Engineer: The target is a HicA family toxin from a type II toxin-antitoxin system of a Patescibacteria bacterium: MPMLKAKDIIRVLKVFGFFEVRTKGSHIFFKHSDGRVTLVPRQGGEDIGRGLLRQILREIKITSEEFSKLL

The starting binder is an antibody Fv: VH: EVQLVQSGAEVKKPGESLKISCKGSGYNPLKYPMGWVRQMPGKGLEWMGVIFPVSSKARYSPSFQGQVTISADKSISTAYLQWSSLKASDTAMYYCARVDVDDESTPSHNYLDVWGKGTTVTVSS VL: QSVLTQPPSASGTPGQRVTISCSGSSSNIGVSGVYWYQQLPGTAPKLFIYRNNERPSGVPDRFSGSKSGTSASLAISGLRSEDEADYYCAAQDQVSGTTVFGTGTKVTVL

Where do they meet?

Analyst: Heavy CDR-H3 lies against target Lys7, Arg11 and Lys14, a basic stretch of helix, and reaches target Glu20 and Arg42. Heavy CDR-H1 and CDR-H2 cover a nonpolar patch around target Phe16 and Leu70, while light Gln94 meets target Val21. Numbering runs sequentially along each chain. All structures and outcomes here are computed, not measured.

Engineer: With that as the baseline, what does heavy P33E do?

Analyst: Heavy Pro33, in CDR-H1, only grazes target Val15. The candidate ranks worse. It has no reliable pose, so the cause is uncertain, but a charge beside nonpolar valine or the loss of proline's rigidity could be responsible.

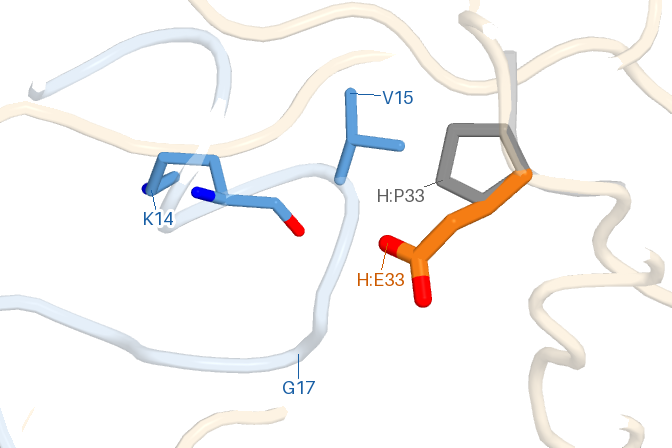
Heavy P33E overlaid on the baseline pose, with the old side chain gray, the new one orange, and target Lys14, Val15 and Gly17 blue. Only one of the repeated predictions is pictured each time, with dashes for its possible hydrogen bonds; the text follows the consensus of the predictions, so the two can differ.

Engineer: What about heavy L30G+P33L+V54E?

Analyst: Heavy Leu30 brushes target Val15 and Leu70, heavy Pro33 brushes that same valine, and heavy Val54 in CDR-H2 rests on target Phe16 and Leu70. The combination is expected to hurt. No dependable pose emerges. Glutamate on a nonpolar patch is a plausible cause, though the mutations cannot be separated.

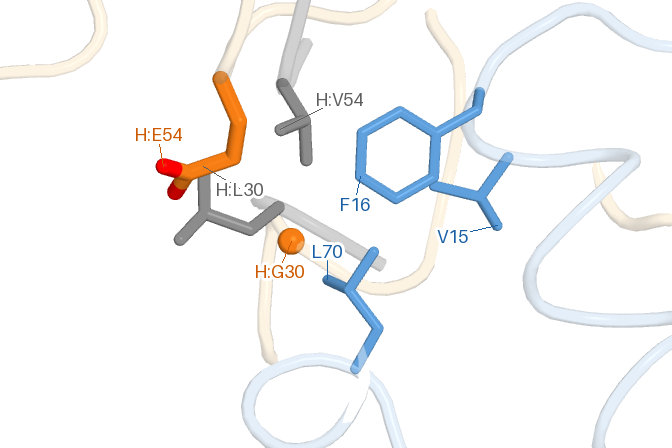
Heavy V54E and L30G overlaid on the baseline pose, with target Val15, Phe16 and Leu70.

Engineer: And heavy L30Q alone?

Analyst: The leucine makes only glancing contact with target Val15 and Leu70. This mutation is predicted to be neutral, so the baseline stays. Glutamine touches both just as lightly, and heavy Pro53 now rests on target Val15. Heavy position 30 seems peripheral enough to accept a polar side chain.

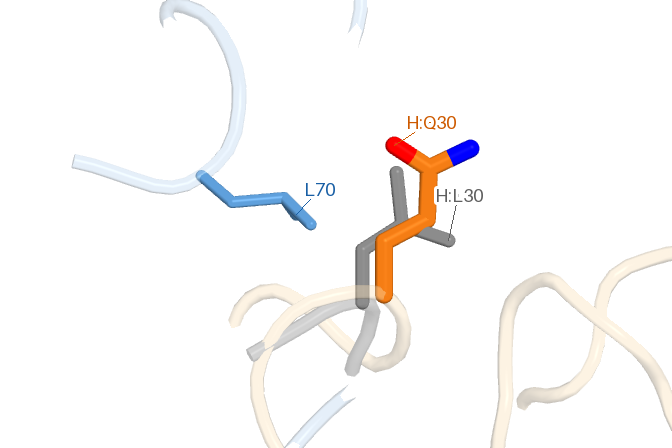
Heavy L30Q beside target Leu70.

Engineer: How does heavy K31H fare?

Analyst: Heavy Lys31 in CDR-H1 lies against target Leu70 and hydrogen-bonds to the backbone of target Leu71. With histidine, the modelled interface deteriorates. The binder cannot be placed confidently; perhaps a short ring cannot match lysine's long chain and hydrogen-bonding tip.

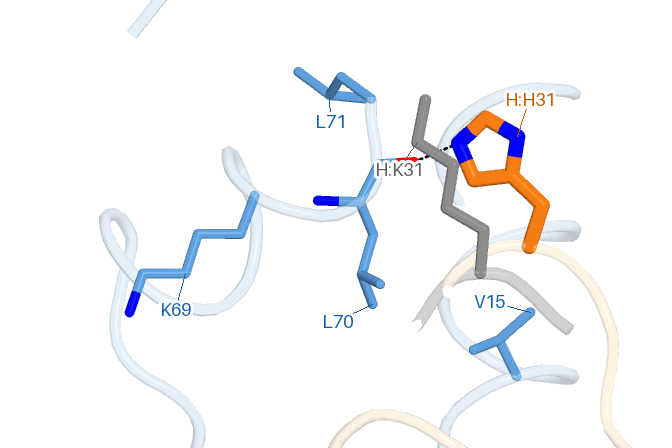
Heavy K31H with target Val15, Lys69, Leu70 and Leu71.

Engineer: What happens with heavy V54W?

Analyst: This replaces the valine on target Phe16 and Leu70, and the candidate is predicted to bind more weakly. Its pose is unresolved. Tryptophan keeps the hydrophobic character, so its bulk is the likelier problem.

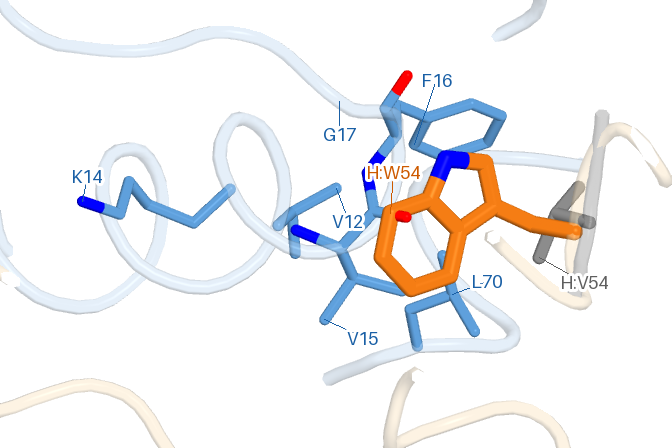
Heavy V54W overlaid on the baseline pose, near target Val15, Phe16 and Leu70.

Engineer: How about heavy F52T+D103E+P107Y?

Analyst: Heavy Phe52 in CDR-H2 covers target Phe16 and Gly17. In CDR-H3, heavy Asp103 touches target Lys7 and forms a salt bridge with target Arg11, while heavy Pro107 leans on target Glu20. The candidate ranks about the same and is not kept.

Heavy Thr52 touches target Phe16 and hydrogen-bonds to the target Val15 backbone. Heavy Glu103 lies against target Lys7, Ile10 and Arg11, and heavy Tyr107 finds no steady partner. The pose shifts, bringing heavy Val54 against target Glu66 and Lys69 but breaking, among other contacts, the salt bridge from heavy Asp100 to target Arg11. Gains and losses may cancel.

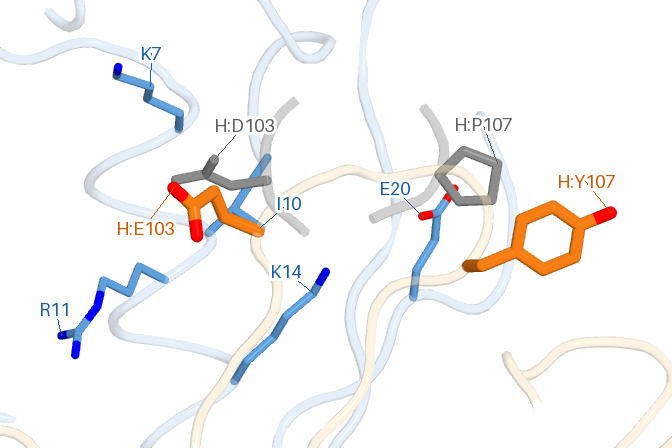
Heavy D103E and P107Y with target Lys7, Ile10, Arg11, Lys14 and Glu20.

Engineer: What does heavy S108L do?

Analyst: Heavy Ser108 in CDR-H3 hydrogen-bonds to target Glu20 through both backbone and side chain. Leucine is predicted to be deleterious. There is no trustworthy pose, but it removes the hydroxyl and may be too large for the space.

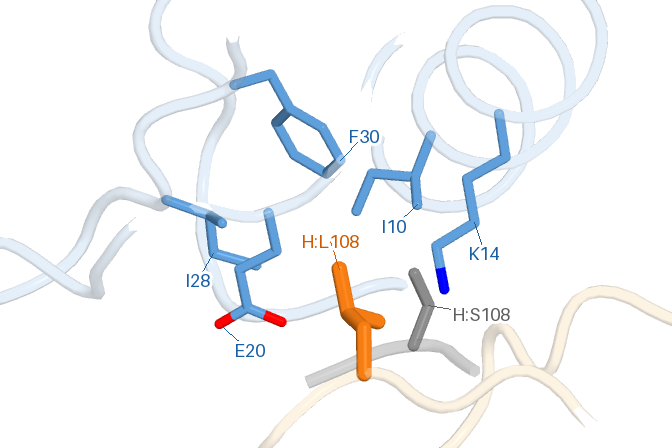
Heavy S108L near target Ile10, Lys14 and Glu20.

Engineer: And heavy S108P?

Analyst: The same two hydrogen bonds to target Glu20 are at stake. This candidate ranks better and becomes the baseline. Heavy Pro108 gives up both bonds and settles against target Ile10, while heavy Pro53 gains contact with target Val15. The serine's bonds therefore look dispensable. A compact ring may fit where leucine does not, and may also stiffen the loop.

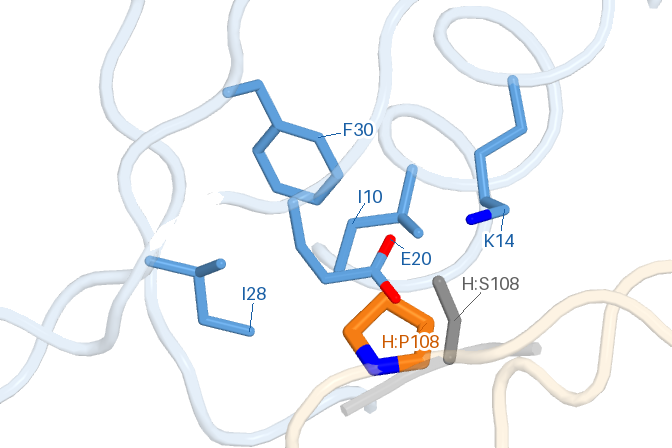
Heavy S108P near target Ile10, Lys14 and Glu20.

Engineer: What comes of heavy D100K + heavy D103L + light S96K?

Analyst: Both heavy aspartates form salt bridges with target Arg11, and heavy Asp103 also touches target Lys7. Light Ser96 in CDR-L3 skims target Phe19. Together the mutations are expected to hurt. No clear pose results. Removing two acids and adding positive charge probably suits the basic helix poorly, although no single mutation can be blamed.

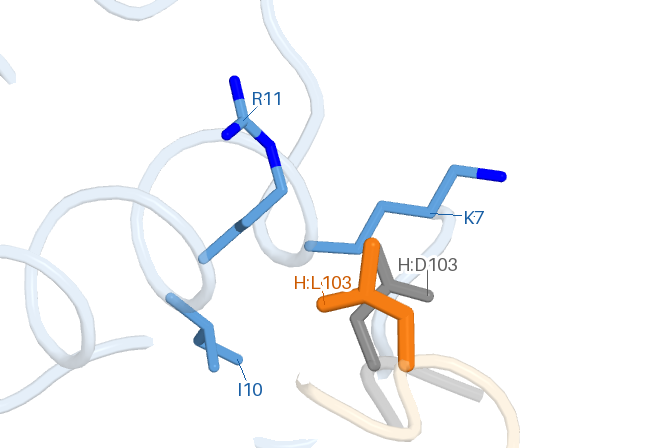
Heavy D103L with target Lys7, Ile10 and Arg11.

Engineer: What about heavy P53M?

Analyst: Heavy Pro53 in CDR-H2 sits against target Val15. The candidate is predicted to bind far more tightly and is the new baseline. Methionine itself makes no lasting target contact. Heavy Val54 trades target Leu70 for Val15, heavy Pro33 leaves that valine, and the heavy Pro108 backbone gains a hydrogen bond to target Lys14. These contacts do not readily explain so large a gain; removing proline may let the loop settle differently.

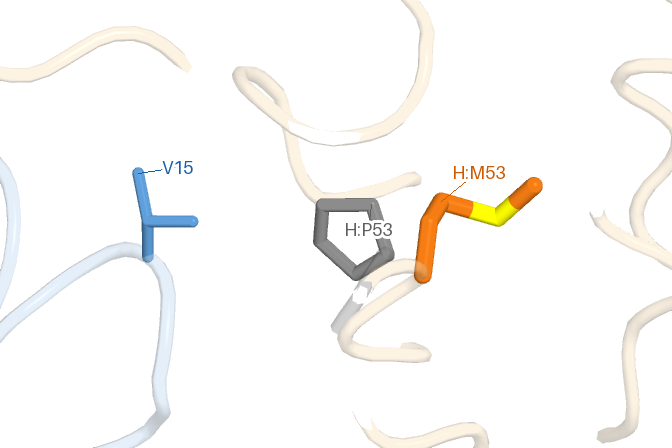
Heavy P53M beside target Val15.

Engineer: How does heavy V54S compare?

Analyst: Heavy Val54 now rests on target Val15 and Phe16. The modelled interface deteriorates sharply. Serine still touches target Phe16, as heavy Phe52 now does, and hydrogen-bonds to the target Val15 backbone, but heavy Pro108 loses its bond to target Lys14. Taken with tryptophan and glutamate, this suggests the position needs a small nonpolar side chain.

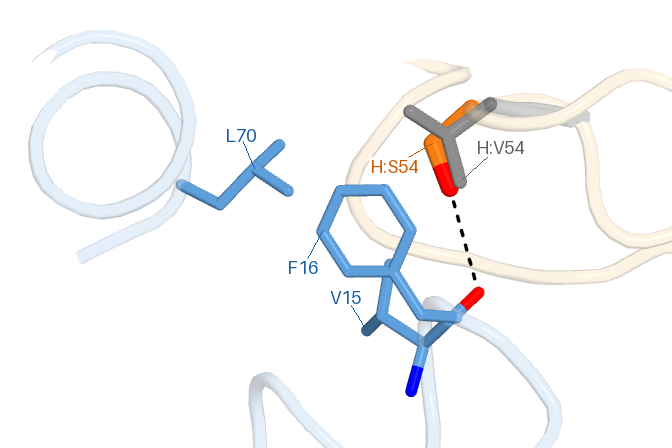
Heavy V54S with target Val15, Phe16 and Leu70.

Engineer: And heavy V101A?

Analyst: Heavy Val101 in CDR-H3 leans on target Lys14, and its backbone hydrogen-bonds to target Arg11. Alanine ranks worse. Both contacts survive, yet the bond from heavy Pro108 to target Lys14 disappears. Valine's extra bulk may help hold that lysine in position.

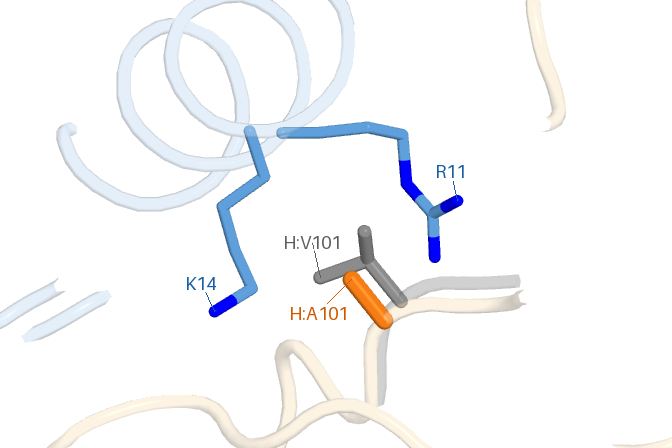
Heavy V101A with target Arg11 and Lys14.

Engineer: What is the prediction for heavy K31L?

Analyst: The lysine contacts target Leu70 and the target Leu71 backbone. Leucine is predicted to be strongly deleterious, leaving no reliable pose. Its side chain offers nonpolar surface but no hydrogen bond. Since histidine also ranks worse, reach and a polar tip probably both matter.

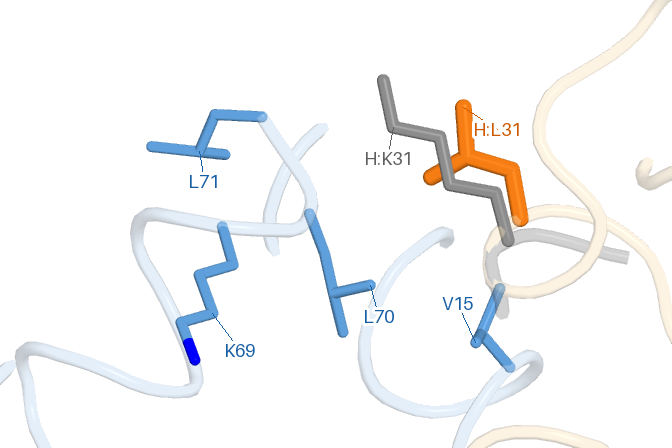
Heavy K31L with target Val15, Lys69, Leu70 and Leu71.

Engineer: How about heavy L30T+F52L+R59W?

Analyst: Heavy Leu30 grazes target Val15 and Leu70, and heavy Phe52 covers target Gly17. Heavy Arg59 in CDR-H2 hydrogen-bonds to that glycine's backbone and lies against target Phe19. This candidate ranks far worse. Its placement is uncertain. Disturbing both contacts with the glycine could be the cause, but the individual effects are unknown.

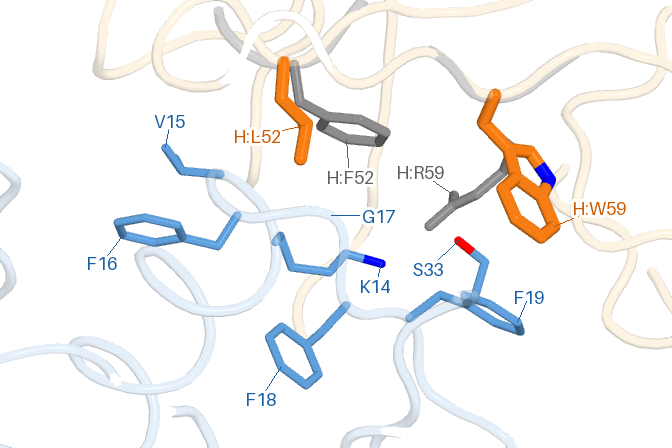
Heavy R59W and F52L overlaid on the baseline pose, near target Phe16, Gly17 and Phe19.

Engineer: What does heavy N28L do?

Analyst: Heavy Asn28 in CDR-H1 only just reaches target Lys69. The mutation is expected to hurt. Leucine makes no consistent target contact, so the contacts offer little explanation.

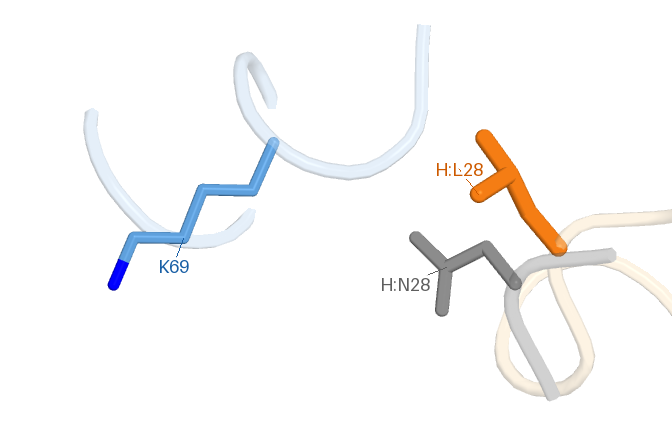
Heavy N28L beside target Lys69.

Engineer: And heavy F52W?

Analyst: The phenylalanine ring lies over target Gly17. With tryptophan, the candidate is predicted to bind far more weakly. The new ring touches target Val15 and Gly17 and hydrogen-bonds to the target Lys14 backbone, but heavy Arg59 loses its bond to target Gly17. The larger ring may displace an interaction worth more than those it adds.

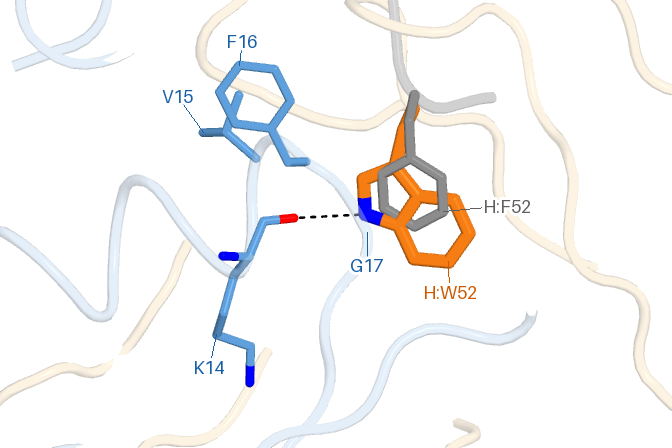
Heavy F52W with target Lys14, Val15, Phe16 and Gly17.

Engineer: What happens with heavy S55R + heavy T106D + light S96N?

Analyst: Heavy Ser55 in CDR-H2 has no stable target partner, heavy Thr106 in CDR-H3 touches target Arg42, and light Ser96 skims target Phe19. The modelled interface improves, and all three mutations enter the baseline.

Heavy Arg55 lies on target Phe16, hydrogen-bonds to the target Lys61 backbone and forms a salt bridge with target Glu66, though it nears the like charge of target Arg36. Heavy Asp106 forms a salt bridge with target Arg42, light Asn96 still only skims target Phe19, and heavy Val54 returns from target Val15 to Leu70. The new charge pairs plausibly explain the gain, but neither is tested alone.

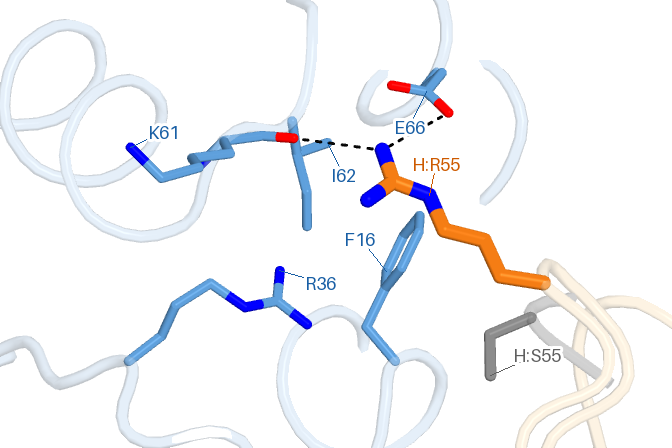
Heavy S55R with target Phe16, Arg36, Lys61, Ile62 and Glu66.

Engineer: What about heavy N28R?

Analyst: In this baseline, heavy Asn28 has no persistent target contact. The mutation is predicted to be neutral and is not kept. Arginine hydrogen-bonds to the target Lys69 backbone, but at the rim that may barely repay the cost of ordering a flexible side chain.

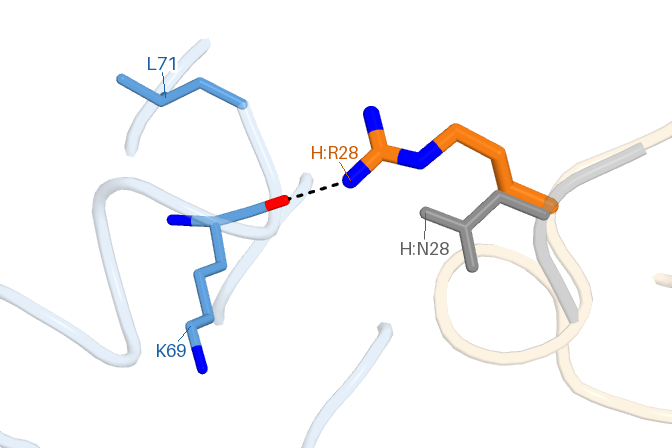
Heavy N28R with target Lys69 and Leu71.

Engineer: Which design ranks best overall?

Analyst: The one carrying heavy P53M+S55R+T106D+S108P and light S96N. It ranks far better than the start, with a confidently predicted interface: VH: EVQLVQSGAEVKKPGESLKISCKGSGYNPLKYPMGWVRQMPGKGLEWMGVIFMVRSKARYSPSFQGQVTISADKSISTAYLQWSSLKASDTAMYYCARVDVDDESDPPHNYLDVWGKGTTVTVSS VL: QSVLTQPPSASGTPGQRVTISCSGSSSNIGVSGVYWYQQLPGTAPKLFIYRNNERPSGVPDRFSGSKSGTSASLAISGLRSEDEADYYCAAQDQVNGTTVFGTGTKVTVL

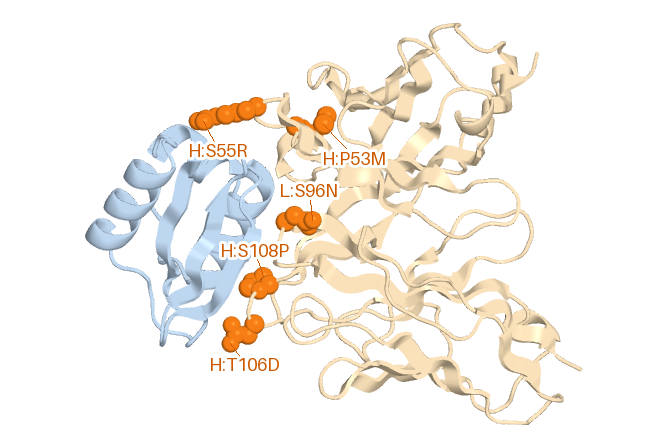
The final complex, with the target pale blue, the binder pale orange and side chains that differ from the start as orange spheres.

Engineer: What does this target want from a binder?

Analyst: The predictions favor an acidic CDR-H3 facing the target's basic residues: heavy Asp100 and Asp103 at target Arg11, heavy Glu104 at target Lys7, and heavy Asp106 at target Arg42. They also favor compact nonpolar residues alongside, with heavy Val101 on target Lys14 and heavy Pro108 on target Ile10.

Around target Phe16, Gly17 and Leu70, they favor closely matched sizes: valine at heavy 54 and phenylalanine over tryptophan at heavy 52. Methionine is preferred to proline at heavy 53, apparently for an indirect reason. Long basic side chains, heavy Lys31, Arg55 and Arg59, border this patch and hydrogen-bond to the target backbone, although heavy Arg55 and Asp106 have support only as part of a combination.

The predictions argue against tryptophan at heavy 52 or 54, a polar residue at heavy 54, glutamate at heavy 33, leucine at heavy 28 or 108, shortening heavy Lys31 or Val101, and probably stripping acids from CDR-H3. An added hydrogen bond is not by itself expected to help, especially when an existing one is lost.